Designing a small helical binder for a Duganella BPSL0067 family protein

How does a binder cover a greasy patch while satisfying the polar groups around it? This site on a BPSL0067 family protein from Duganella poses that problem, with hydrophobic strands bordered by charged side chains and exposed loop backbone. All structures and outcomes here are computed, and none is measured.

Target sequence: MEYRYKGSLAALENAAPVGDGGSVALVCHYAGAPATAVWRPGPRVLDALRVWPGTAIATFAAPTAGYTPMQGQCAALFLAAGPPDAEGRPSYIVILEQAPQQRIQPRIVRRYTPQQVKGLRLADCDNAEAYYLIR

Starting binder sequence: DELKQLIKNVEYAIDFFKRRYEKAKELIKELGEENKEEIYEKHPSKEEYKKARDEFEKYYKELKEEYEKQ

A model of the two together, with the target as the first chain:
Amino acid sequence: MEYRYKGSLAALENAAPVGDGGSVALVCHYAGAPATAVWRPGPRVLDALRVWPGTAIATFAAPTAGYTPMQGQCAALFLAAGPPDAEGRPSYIVILEQAPQQRIQPRIVRRYTPQQVKGLRLADCDNAEAYYLIR
Amino acid sequence: DELKQLIKNVEYAIDFFKRRYEKAKELIKELGEENKEEIYEKHPSKEEYKKARDEFEKYYKELKEEYEKQ
């Protein structure tokens, strides 16, 4: 079962954060996502045939892991995919996200290799490869 | 209507790509060429913008056709 915000995404840009201002509160409030304890990873966003604007997505440490509400993990609303690479996978994704003390904003999230993640000390939230649909 | 709102959200995505590309050009002018790599990490390049625009315009057309069948 997919969770999706069906209202205006444009109206969310620059809106005040909801709930505690954390990323989980965004998708629970707007997309109707349940409590994180029951989240499981659906398809990887970069490998999904089509992800509708407003779909709730989150990072998962592995395709078989549950969601861990800790630093470096997050949830967001999917906005768009970047142009496909040679294999047809999006080169990046665009998410609509919130954080405490910040307005709701869209952000480009690039793809990184495991070597780049380690070398740049990137969190899962900063790597498009780490995002899955929430199931 | 959910399909009508979905079409508007695709329009927003197209507008986002345009705005971020234009912002990247502005930031390069303002901050200098030495910041180009950092700026393009967070913004689309010209080629990325043009390709994304074309893909989203095809998607927009598909949704409009589906809406008109209702």

The binder has 70 residues in three helices. Each design makes replacements in the template, meaning the best binder so far, and is compared with it.

What is the verdict on Glu41→Lys with Tyr59→Leu? Highly beneficial, by prediction, and the pair enters the template. In helix 2, Lys41 keeps the backbone hydrogen bond to target Arg110 but gives up glutamate's bond to target Tyr112. In helix 3, Leu59 still rests on target Trp52 but leaves target Arg50. Binder Arg20 also gains a hydrogen bond to the backbone of target Pro106. These contacts do not readily explain so large a gain, and neither replacement can claim it alone.

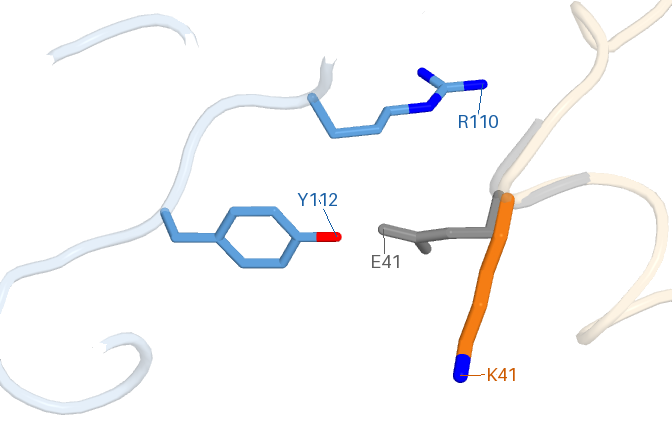
Glu41→Lys beside target Arg110 and Tyr112, with the old side chain gray, the new one orange and target residues blue. Dashes in these pictures mark polar contacts in a single prediction; only those that persist from model to model count as bonds in the text.

Is Leu6→Glu with Glu33→Gly worth making? Probably not; binding is predicted to fall sharply. Leu6 in helix 1 lies against target Trp52 and Pro53, and glutamate trades that packing for a salt bridge to target Arg4. Uncovering a hydrophobic patch is the likely cost, though glycine could also loosen helix 2, where position 33 has no lasting target contact.

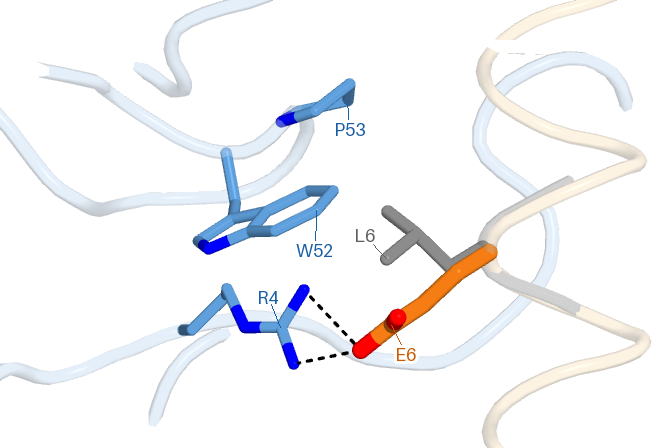
Leu6→Glu with target Arg4, Trp52 and Pro53.

Does His43→Tyr with Lys50→Glu make a better binder? No, a worse one in the prediction. Loop position 43 keeps its backbone bond to target Arg110, and position 50 in helix 3 stays off the target. Binder Arg20 loses its bond to target Pro106, but the cause of the decline remains unclear.

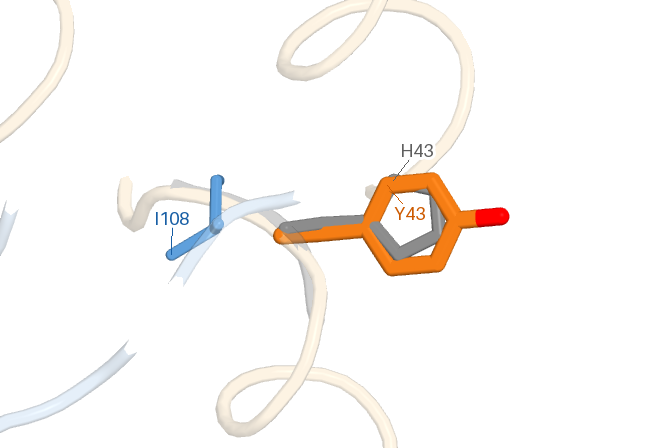
His43→Tyr near target Ile108.

Would Lys51→Val be preferred over the template? No; neither is expected to bind better, so lysine stays. Both side chains reach from helix 3 to target Pro83, suggesting that this contact needs only some hydrocarbon surface.

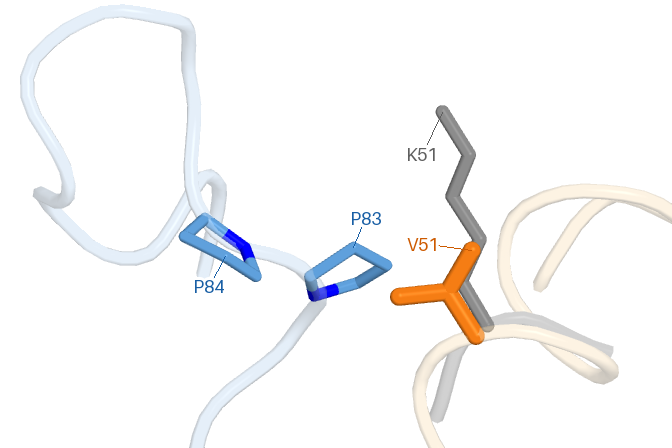
Lys51→Val beside target Pro83 and Pro84.

What is the verdict on Ala13→Ile? Beneficial for predicted binding, and Ile13 joins the template. Alanine in helix 1 touches target Leu79, whereas isoleucine meets target Pro53. Binder Phe16 also comes away from Leu79. The larger, branched side chain plausibly fills hydrophobic space that a methyl group leaves open.

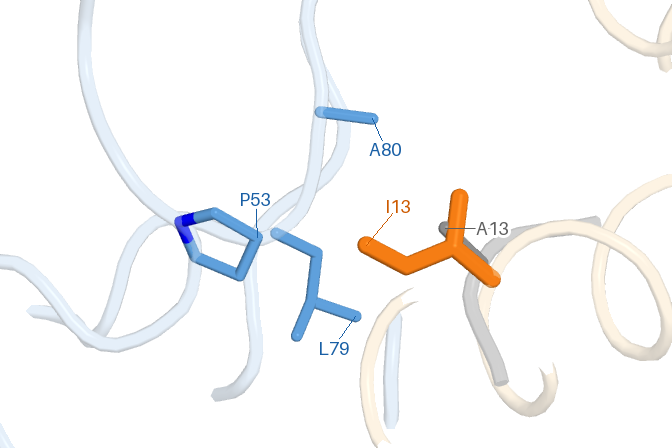
Ala13→Ile among target Pro53, Leu79 and Ala80.

Is Ala52→Leu with Glu55→His worth making? Probably not; a large loss of binding is predicted. These helix 3 positions only graze the target in the template. Now Leu52 presses on target Tyr92 and His55 on target Pro83, while binder Glu48 loses its packing against Tyr92. The added bulk may crowd out an existing fit.

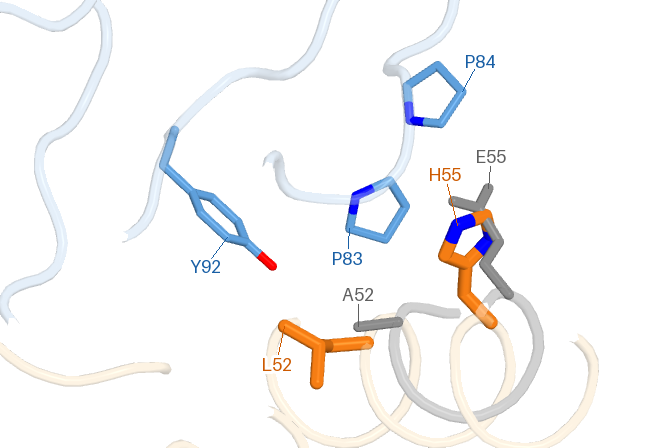
Ala52→Leu and Glu55→His with target Pro83, Pro84 and Tyr92.

Does Glu2→Gln with Tyr40→Glu improve the binder? No, it is computed to be about the same, and the template stands. At the start of helix 1, glutamine gives up salt bridges to target Arg4 and Lys6, perhaps cheaply because exposed ion pairs compete with water. In helix 2, Glu40 keeps the backbone bond to target Arg110.

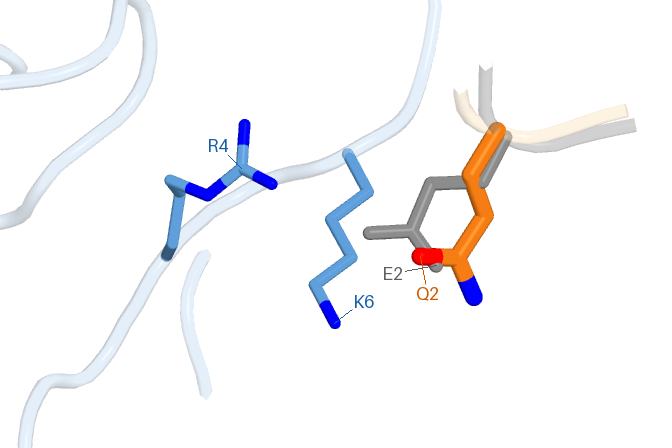
Glu2→Gln near target Arg4 and Lys6.

Would Asn9→Ile be preferred over the template? No, the template is predicted to bind better. From helix 1, Asn9 hydrogen-bonds to the backbone of target Gly7 and Leu9. Isoleucine adds packing on target Pro53, but its side chain cannot form those bonds. Binder Glu2 and Gln5 also lose their contacts with target Lys6 and Gly7, respectively. Extra hydrophobic contact seems a poor substitute for a polar fit to this loop.

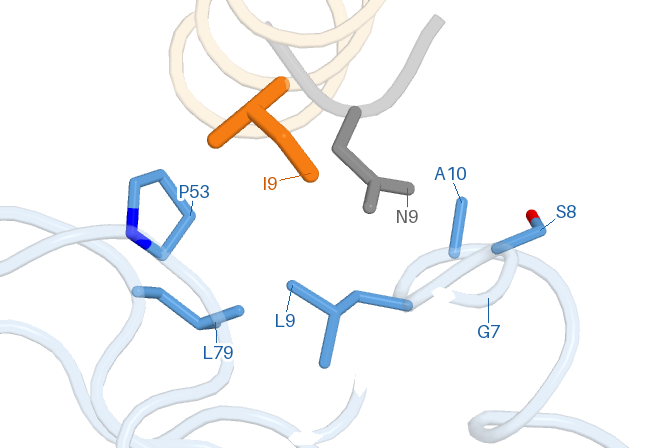
Asn9→Ile with target Gly7, Ser8, Leu9 and Pro53.

What is the verdict on Tyr12→Pro with Ala52→Asp? Strongly detrimental, the prediction says. Tyr12 in helix 1 spreads across target Leu9, Ala10, Glu13 and Leu79 and hydrogen-bonds to Glu13. Proline retains only Ala10 and is apt to kink a helix. Asp52 gains packing on target Pro83 and a hydrogen bond to target Tyr92, though placing a charge there may carry its own cost.

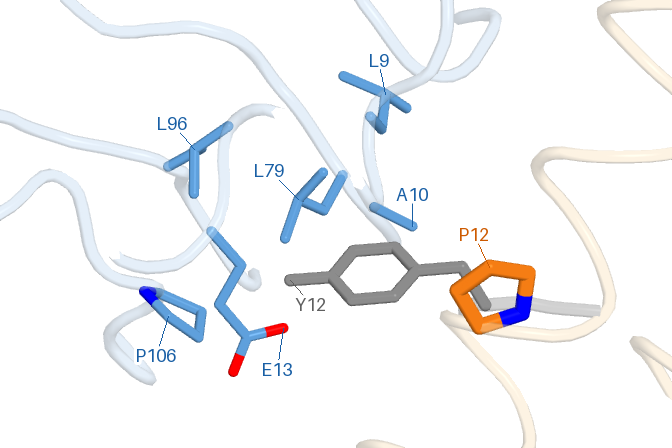
Tyr12→Pro with target Leu9, Ala10, Glu13 and Leu79.

Is Tyr40→Phe worth making? Not for binding; little change is expected, so tyrosine remains. The bond to target Arg110 comes from the binder's backbone, which would explain why phenylalanine, like glutamate earlier, is tolerated.

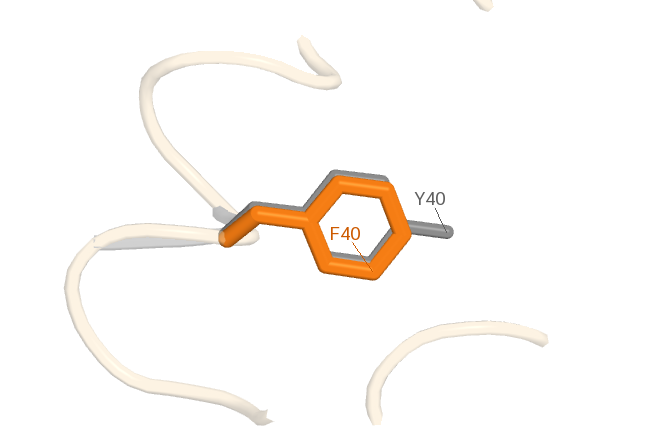
Tyr40→Phe, with no target residue close enough to be drawn.

Does Glu2→Asn with Glu48→Asp make a better binder? No, a much worse one by prediction. Asn2 merely brushes target Lys6, as glutamine did. Glu48 in helix 3 lies on target Tyr92 and forms a salt bridge with target Arg110; the shorter aspartate loses both and touches target Pro83. Binder His43 also loses its bond to Arg110, and binder Phe17 leaves target Val94. Since a design lacking Glu2 was tolerated, the shortened reach at position 48 is the likelier cause.

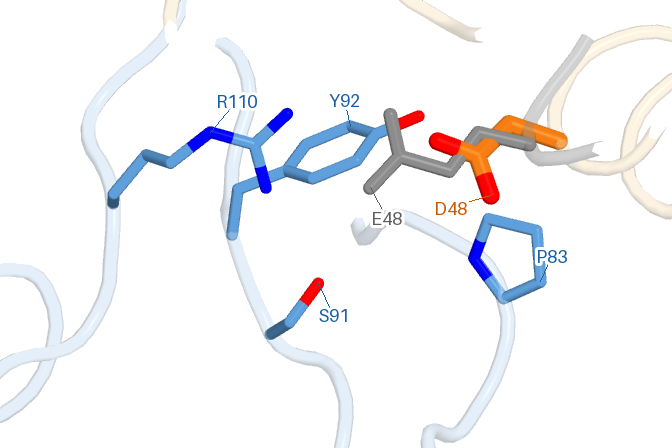
Glu48→Asp with target Pro83, Tyr92 and Arg110.

Would Asn9→Arg be preferred over the template? No, the template is expected to bind far better. Arginine hydrogen-bonds to the backbone of target Tyr5, Lys6, Gly7 and Pro53, yet loses the bond to target Leu9 and brings positive charge close to target Arg4. Binder Glu2 and Gln5 lose the same contacts as with isoleucine. Repulsion and bulk probably outweigh the new bonds.

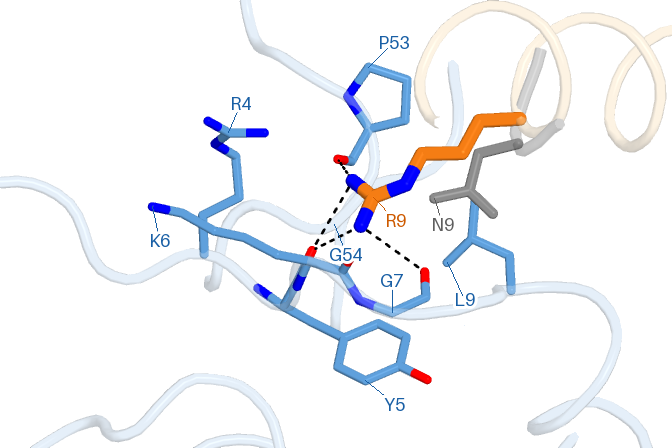
Asn9→Arg among target Arg4, Tyr5, Lys6, Gly7, Leu9 and Pro53.

What is the verdict on Tyr12→Glu with Lys51→Leu? Detrimental to modelled binding. Leu51 keeps the contact with target Pro83, as valine did. Glu12 holds on only to target Ala10, and binder Phe16 slips off target Ile108. Glutamate suits a helix better than proline does, so the missing tyrosine looks like the shared problem, though neither design isolates it.

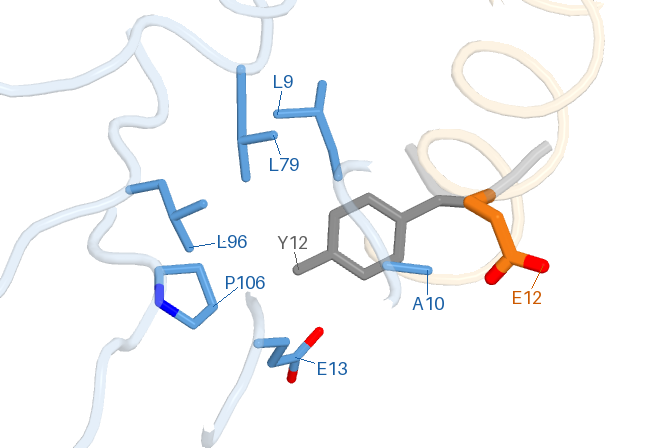
Tyr12→Glu with target Leu9, Ala10, Glu13 and Leu79.

Is Lys41→Leu with Glu55→Arg worth making? Not for binding; the prediction hardly moves, and neither is kept. Leu41 preserves the backbone bond to target Arg110, so a positive charge here seems optional. Arg55 reaches the backbone of target Ala81 and Gly82, but its hydrogen bonds bring no evident net benefit.

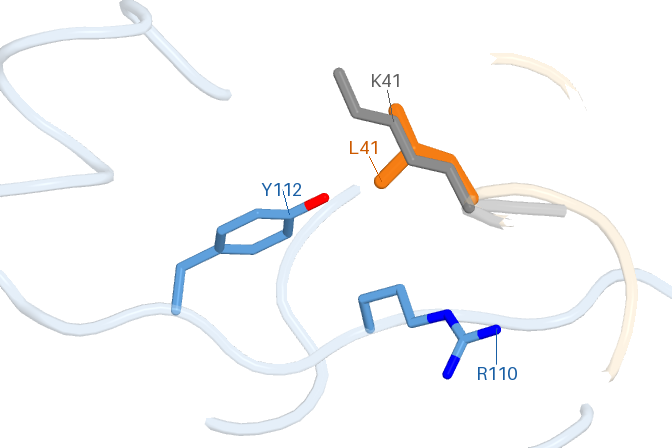
Lys41→Leu beside target Arg110 and Tyr112.

Does Asn9→Leu with Phe17→Met improve the binder? No, it is predicted to be worse. Leu9 packs on target Leu9 and Pro53 but forfeits asparagine's hydrogen bonds, much as isoleucine did. In helix 1, Met17 keeps target Tyr92 and finds target Ile108, while giving up the ring's contacts with target Ala80 and Val94. Losing Asn9 could account for the decline, leaving methionine's effect uncertain.

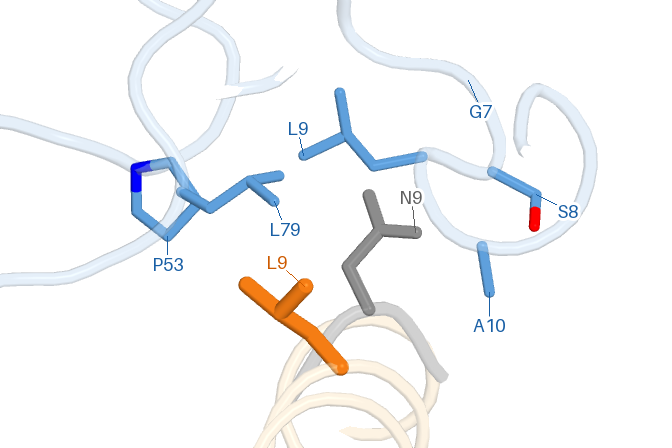
Asn9→Leu with target Gly7, Ser8, Leu9 and Pro53.

Would Arg20→Ala be preferred over the template? No; the two are expected to bind about equally, so arginine stays. In this template, Arg20 in helix 1 only skims target Pro106. Alanine makes no lasting contact, so there is apparently little to lose.

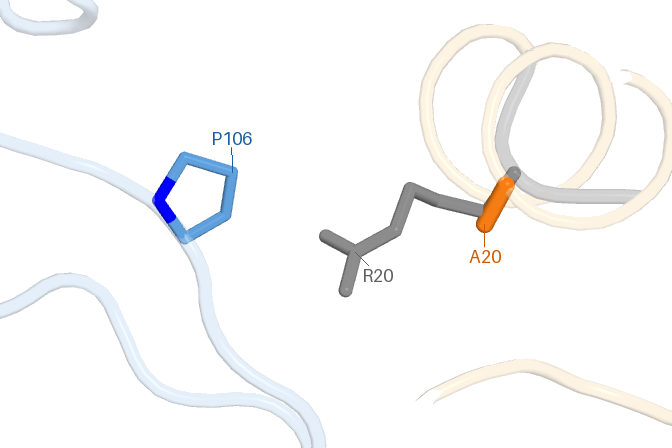
Arg20→Ala near target Pro106.

The best design overall therefore carries Ala13→Ile, Glu41→Lys and Tyr59→Leu. It is predicted to bind far better than the starting binder, and its interface is modelled with confidence.

Final binder sequence: DELKQLIKNVEYIIDFFKRRYEKAKELIKELGEENKEEIYKKHPSKEEYKKARDEFEKLYKELKEEYEKQ

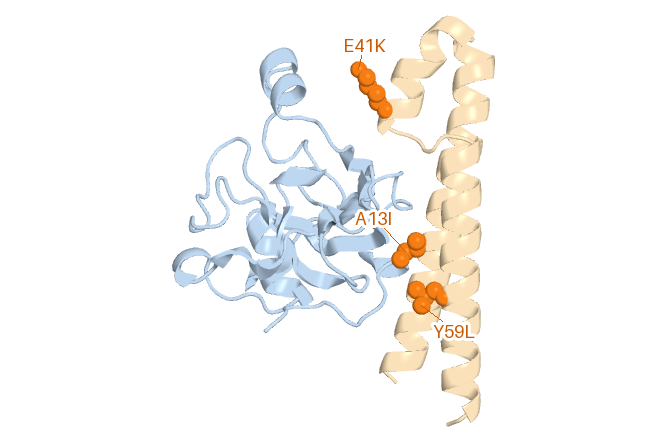
The final complex, with the target pale blue, the binder pale orange and side chains that differ from the start shown as orange spheres.

What does this target want from a binder? The predictions favor a largely hydrophobic face on helix 1, with Leu6 on target Trp52 and Pro53, Ile13 on target Pro53, and Tyr12 spanning target Leu9 and Leu79 while bonding to target Glu13. Binder Phe16 and Phe17 cover the strands around target Val94, though neither is tested alone. Position 9 favors asparagine, whose small amide fits the backbone of the target loop.

Target Arg110 is held by the binder's backbone at positions 40, 41 and 43 and by Glu48, where glutamate's length appears to matter. Binder positions 2, 20, 40, 41 and 51 seem tolerant of the side chains tried, apart from doubt about asparagine at 2 and leucine at 51. The predictions argue against hydrophobic or long, positive side chains at 9. Less firmly, because these replacements come in pairs, they argue against an acid at 6, losing the ring at 12, shortening 48 and enlarging Ala52.